# A nanobody against the helix and strand surface of an EthD domain

A phenylalanine on a helix, with alanines and glycines for neighbours, is the most distinctive residue of this site. The target is an EthD domain-containing protein from leotiomyceta, and the binder is a 120-residue nanobody. All structures and binding changes here are computed predictions, not observations.

Target sequence: MPAIITVAYPRPSGEVKFDLQYYLDKHMPLVSKTWGPSGLKSWTITEHSEGPYVIQAILQWESAGAFGTAAATEGGKEIFADVPNFTDLQPIVLTGEVKGTWSA

Starting nanobody: DVQLVESGGGLVQPGGSLRLSCAASGFNFIIIVEGWFRQAPGKEREFIGSILVANGQTFYAVSEKGRFTISRDNSKNTLYLQMNSLRPEDTAVYYCAAIARKGRPVDLYWGQGTLVTVSS

Numbering is sequential along each chain and follows no antibody scheme. That phenylalanine, target F80, initially meets binder I32, V33 and I99. CDR3 also covers nearby target K77, while CDR2 reaches from target G68 to the strand carrying V93 and T95. Each round makes substitutions in the incumbent, the best design so far.

## The helical face around target F80 and K77

Round 1 tries V33->M/L52->N/R101->N, which I read as a large predicted loss for binding. In the incumbent, V33 rests against target A72 and F80, L52 covers target V93, and R101 hydrogen-bonds to the target backbone at F80. The variant has no reliable pose, so the damage cannot be assigned to any one change.

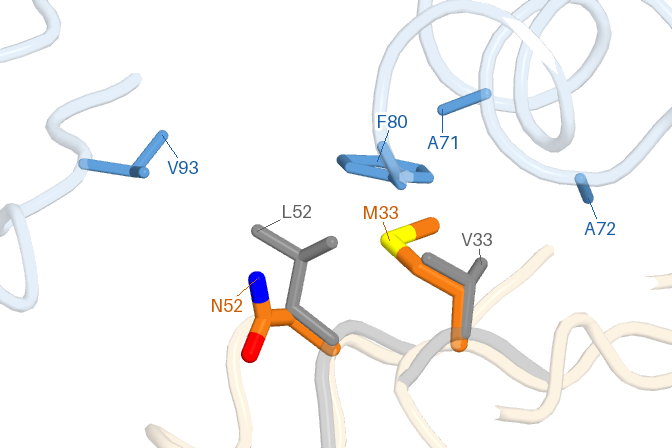
V33->M/L52->N overlaid on the earlier pose, with old side chains gray, new ones orange, and target A71, A72, F80 and V93 blue. Each close-up shows one of several predicted models, with close polar atoms joined by dashes; only those that persist from model to model count as bonds in the text.

In round 2, the predicted effect of Q57->S/I99->Y, judged against the incumbent, is a large reduction in binding. Binder Q57 hydrogen-bonds to the backbone of target V93, and I99 sits among target A72, G76, K77 and F80. Serine may be too short and tyrosine too bulky, but the variant cannot be placed well enough to tell.

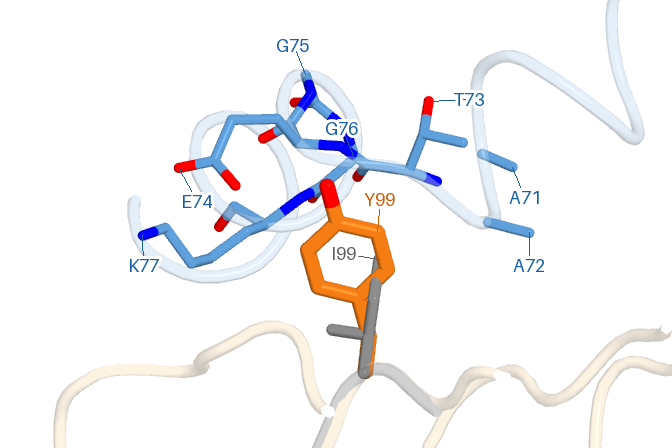
I99->Y overlaid on the earlier pose, beside target A71 through K77.

Round 3 brings V106->Y/D107->W, whose modelled effect on binding is strongly detrimental. Binder Y106 keeps valine's contact with target A81 but loses target K77, and W107 only grazes that lysine where aspartate forms a salt bridge. Binder I32 also leaves target F80. Two aromatics seem a poor exchange for compact packing and a complementary charge.

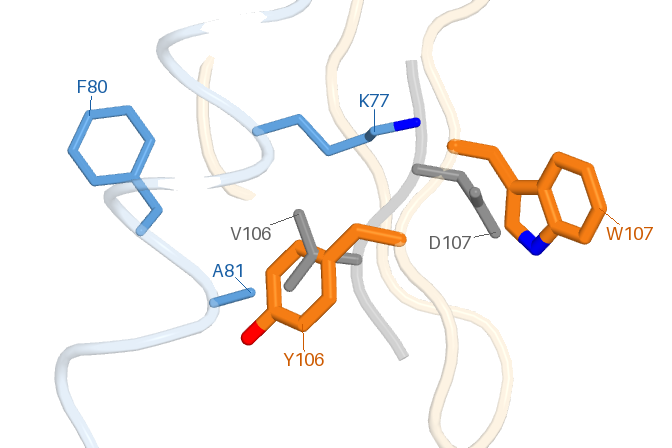
V106->Y/D107->W with target K77, F80 and A81.

In round 4, predicted binding strength for I32->K/F59->V/L108->R is far below the incumbent's, and no dependable pose emerges. Positive charges replace hydrophobic side chains that meet target F80, T73 and E74, while the binder ring spanning target F67, G68 and T95 disappears. Either burying charge or losing coverage could be costly.

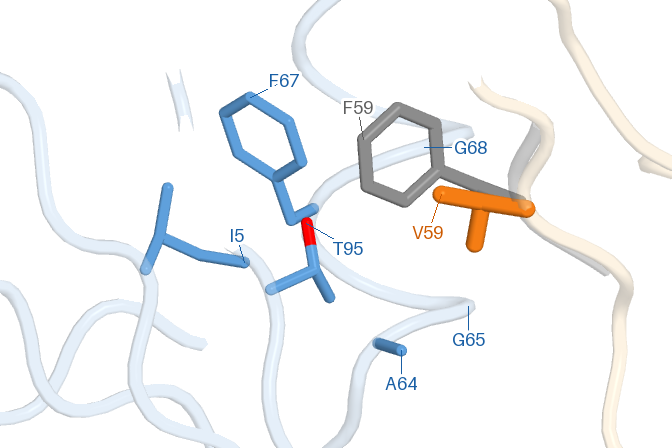
F59->V overlaid on the earlier pose, near target F67, G68 and T95.

Round 5 tests A54->N/I99->L/R101->Q. Predicted outcome: a large loss of affinity. Binder N54 merely brushes target P91, L99 keeps the old packing except for target A72, and Q101 loses the backbone hydrogen bond to target F80. That missing bond is a plausible cause, though it is not tested alone.

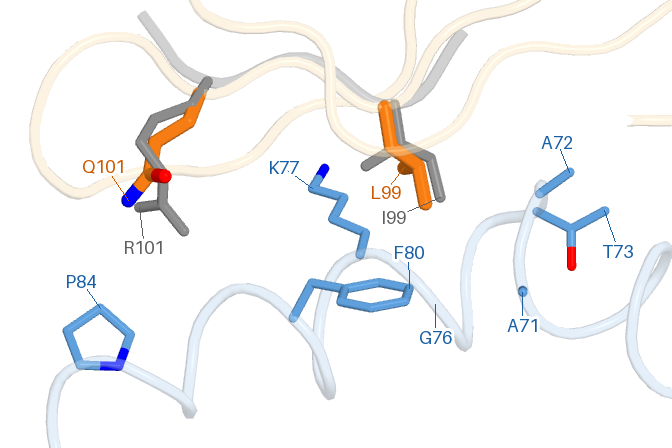
I99->L/R101->Q with target A72, G76, K77, F80 and P84.

Round 6 tries A97->F/D107->E, to my eye a predicted loss for binding. Binder E107 preserves the salt bridge to target K77, and F97 newly reaches target A72. However, V33 loses target A72, F37 loses target T73, and S50 loses its backbone hydrogen bond to target G68. The added ring may displace its neighbours, and the starting design remains the incumbent.

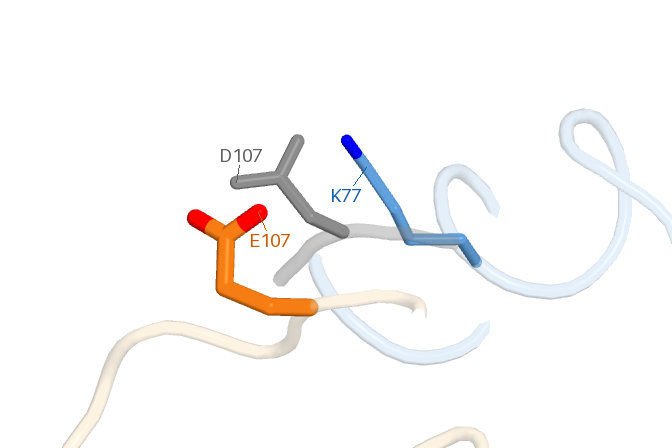
D107->E beside target K77.

## CDR2 and the target strand

In round 7, the computed effect of N28->T/N55->E on binding, relative to the incumbent, is an improvement. Binder position 28 has no steady target contact either way, while E55 packs against target V93, which asparagine only skims. Glutamate's extra methylene may supply the reach, although an indirect effect of T28 is possible. Both substitutions carry forward.

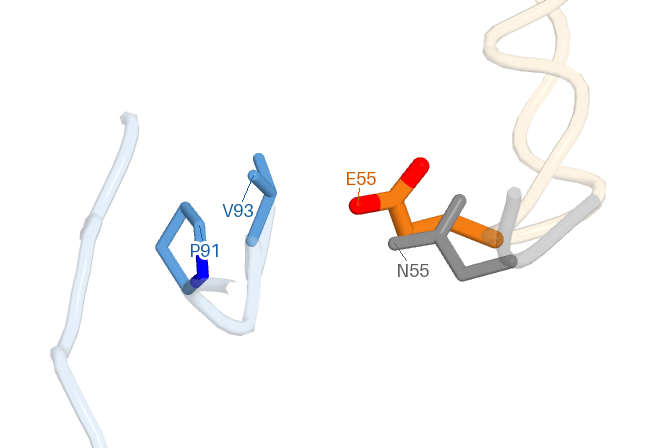
N55->E with target P91 and V93.

Round 8 makes V33->I/F59->V, and the predicted effect on binding is sharply unfavorable. Binder I33 loses target F80, and V59 keeps target A64 and T95 but gives up F67 and G68. The hydrogen bond from binder S50 also goes. Binder D107 regains a salt bridge to target K77 that the incumbent lacks, apparently too little to offset the lost packing.

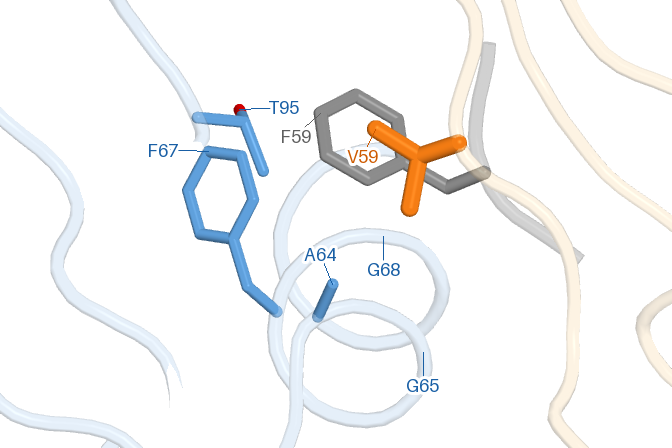
F59->V with target A64, F67, G68 and T95.

In round 9, modelled binding for L52->F/R104->A looks much weaker than the incumbent's. Binder F52 extends beyond target V93 to F67, A71 and F80, while A104 drops faint contacts with target P84 and N85. Binder F47 gains target G65, but V33 loses target A71 and S50 its bond to target G68. The ring may make its extra contacts by wedging the surfaces apart.

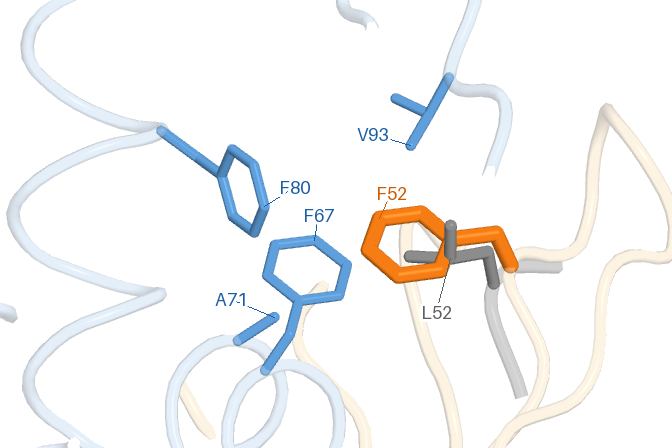
L52->F among target F67, A71, F80 and V93.

## The centre, from target G68 to F80

Round 10 tests S50->R/I99->F/R104->Y. Predicted outcome: a steep drop in affinity, with no trustworthy pose. Binder S50 lies against the target backbone at G68 and I99 against target A72 and G76, where larger side chains probably lack room. Binder R104 is peripheral and so a less obvious suspect.

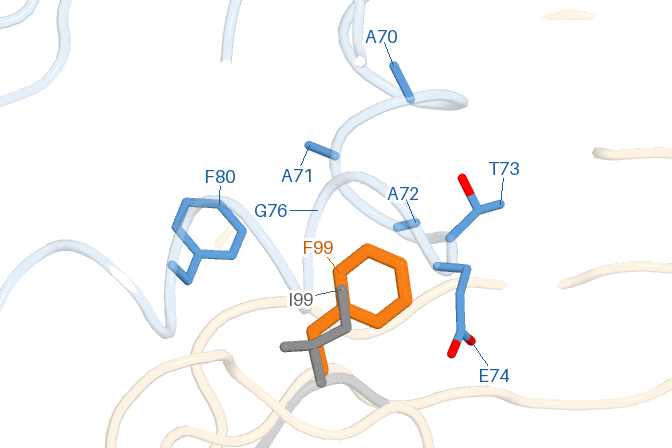
I99->F overlaid on the earlier pose, near target A72, G76 and F80.

Round 11 tries I32->Y/S50->Y/F59->G, which I take as a major predicted loss for binding. The variant's placement is uncertain. Target G68 has no side chain, which lets binder S50 and F59 approach closely, and these substitutions enlarge one while removing the other's ring. Tyrosine at binder position 32 may also crowd target F80.

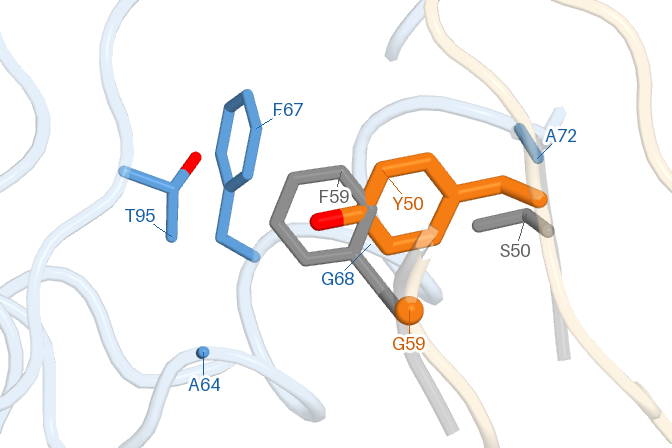
S50->Y/F59->G with target A64, F67, G68, A72 and T95.

In round 12, the expected effect of I32->L/L52->W, set against the incumbent, is a large reduction in binding. No convincing pose shows what becomes of the contacts with target F80 and V93. As in round 9, an aromatic at binder position 52 may be too large, but the changed branching at position 32 could also matter.

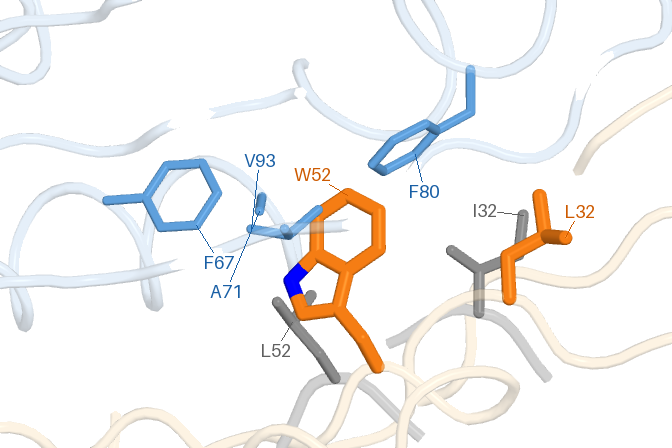
I32->L/L52->W with target F67, A71, F80 and V93.

Round 13 brings I99->S/R104->L, with a severely detrimental computed effect on binding. The model settles on no pose. Small, polar serine probably cannot replace isoleucine's packing among target A72, G76, K77 and F80, whereas binder R104 has only glancing contacts to lose.

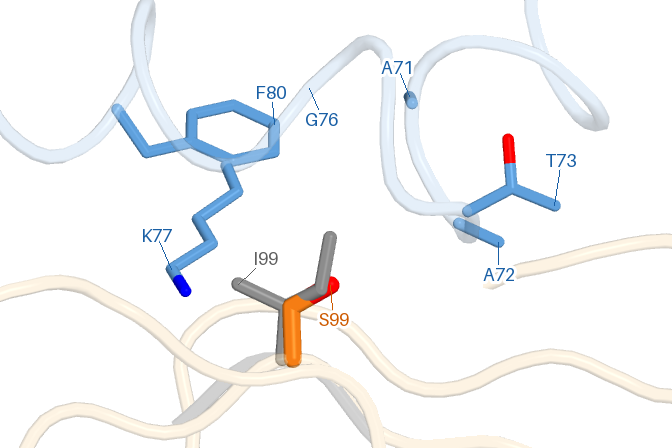
I99->S with target A72, G76, K77 and F80.

## The CDR2 and CDR3 flanks

In round 14, predicted binding strength for Q57->N/L108->M is higher than the incumbent's. Binder Q57 by now hydrogen-bonds to target T95, whereas the shorter N57 bonds to the backbone of target V93 and packs against both. M108 keeps target T73 but loses E74. Binder E55 gains a hydrogen bond to target Q90 and R101 reaches target P84, while binder I99 and V106 lose target F80. A better fit along the strand may outweigh those losses. Both substitutions are kept.

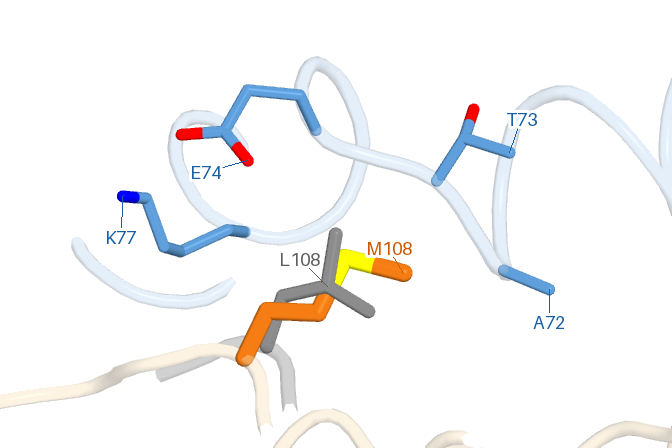
L108->M with target A72, T73, E74 and K77.

Round 15 tests I99->L/P105->R/M108->L. Predicted outcome: a gain of affinity. Binder L99 and V106 recover target F80, and the restored L108 extends from target T73 to E74 and K77. Position 105 makes no steady contact before or after. Fuller helix packing is a likely explanation, though removing proline could alter the loop. This variant becomes the incumbent, suggesting that L99 alone does not explain round 5.

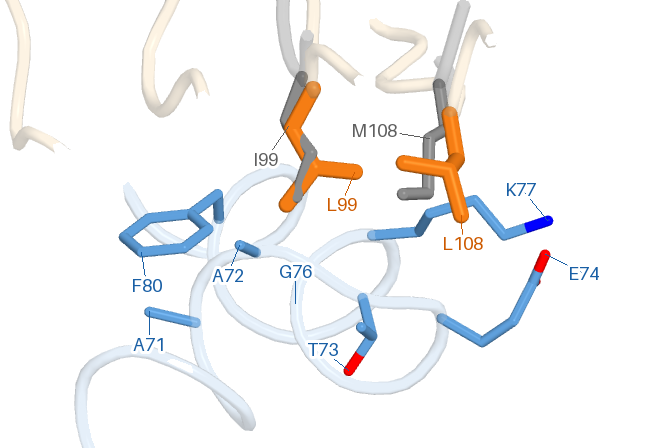
I99->L/M108->L with target A72, T73, E74, K77 and F80.

Round 16 tries S50->N/R101->E, as I see it a heavy predicted loss for binding. The outgoing residues hydrogen-bond to the target backbone at G68 and F80, and the variant has no credible pose. Glutamate cannot replace arginine as a donor to a backbone carbonyl, and asparagine may not fit serine's space.

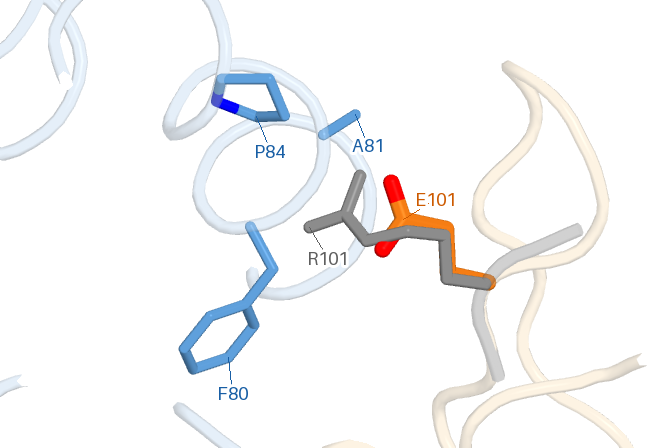
R101->E overlaid on the earlier pose, near target F80, A81 and P84.

In round 17, the modelled effect of N57->Q/L99->I, compared with the incumbent, is a reduction in binding. Binder I99 touches the same target residues as leucine, so the contacts explain nothing there. Q57 trades the backbone bond to target V93 for a bond to T95, E55 loses target Q90, and R101 loses target P84. This mirrors round 14 and points toward position 57 without isolating it.

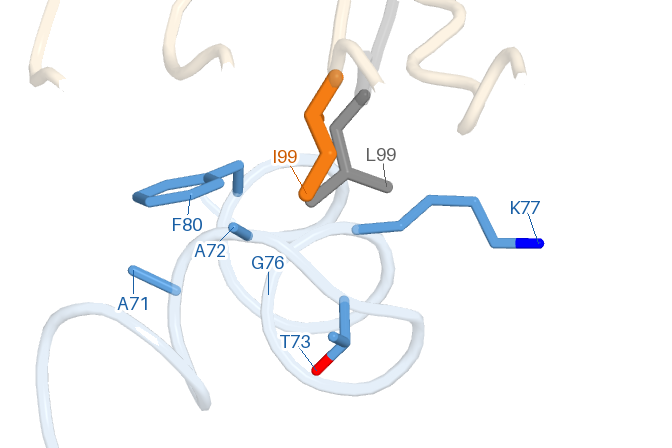
L99->I with target A72, G76, K77 and F80.

Round 18 makes F59->L/L99->E/R101->L, and the predicted effect on binding is highly detrimental. With no secure pose, the explanation rests on the old contacts. The binder loses its ring over target F67 and G68, takes a charge into a largely nonpolar site, and gives up its hydrogen bond donor to target F80.

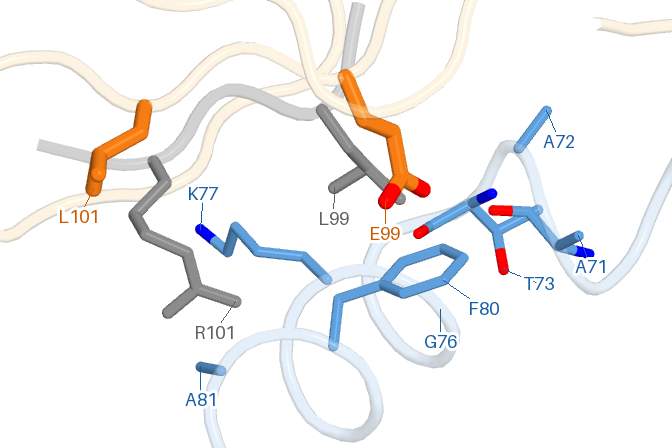
L99->E/R101->L with target A72, G76, K77, F80 and A81.

## The whole interface

The best design comes from round 15 and is predicted to bind far better than the start. It carries N28->T/N55->E/Q57->N/I99->L/P105->R.

Final nanobody: DVQLVESGGGLVQPGGSLRLSCAASGFTFIIIVEGWFRQAPGKEREFIGSILVAEGNTFYAVSEKGRFTISRDNSKNTLYLQMNSLRPEDTAVYYCAALARKGRRVDLYWGQGTLVTVSS

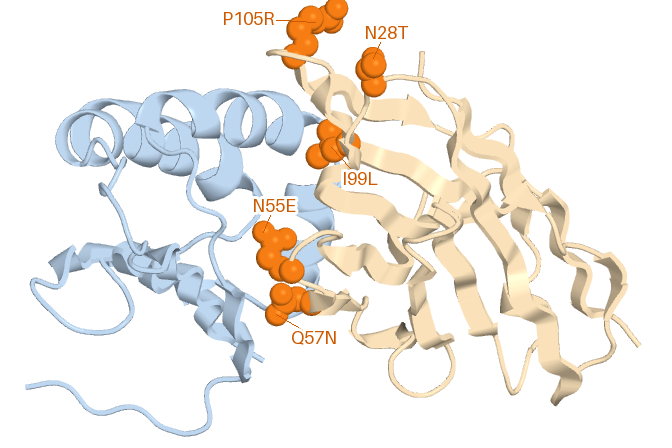
The final complex, with the target pale blue, the binder pale orange, and side chains that differ from the start as orange spheres.

On the helical face, the predictions favor medium-sized aliphatic side chains: binder I32, V33, L99 and V106 around target F80, and L108 against target T73, E74 and K77. Isoleucine also fits position 99, while every variant with an aromatic, serine or glutamate there fares far worse. The aromatics to retain are binder F59 over target F67 and G68, and framework F37 and F47 alongside.

They also favor hydrogen bonds to the target backbone, from a small S50 to target G68, N57 to target V93, and a long R101 to target F80. Binder L52 and E55 cover target V93, with E55 also bonding to target Q90. The final model includes a salt bridge from binder K65 to target E97, a position never varied, but lacks the original one to target K77, which therefore seems dispensable.

Because substitutions always come in groups, these preferences are inferences. The predictions argue against enlarging binder positions 50, 52 or 97, shrinking F59, replacing R101, placing aromatics at both 106 and 107, or putting charge into the packing around target F80. They favor modest changes in length and branching that leave the backbone hydrogen bonds intact.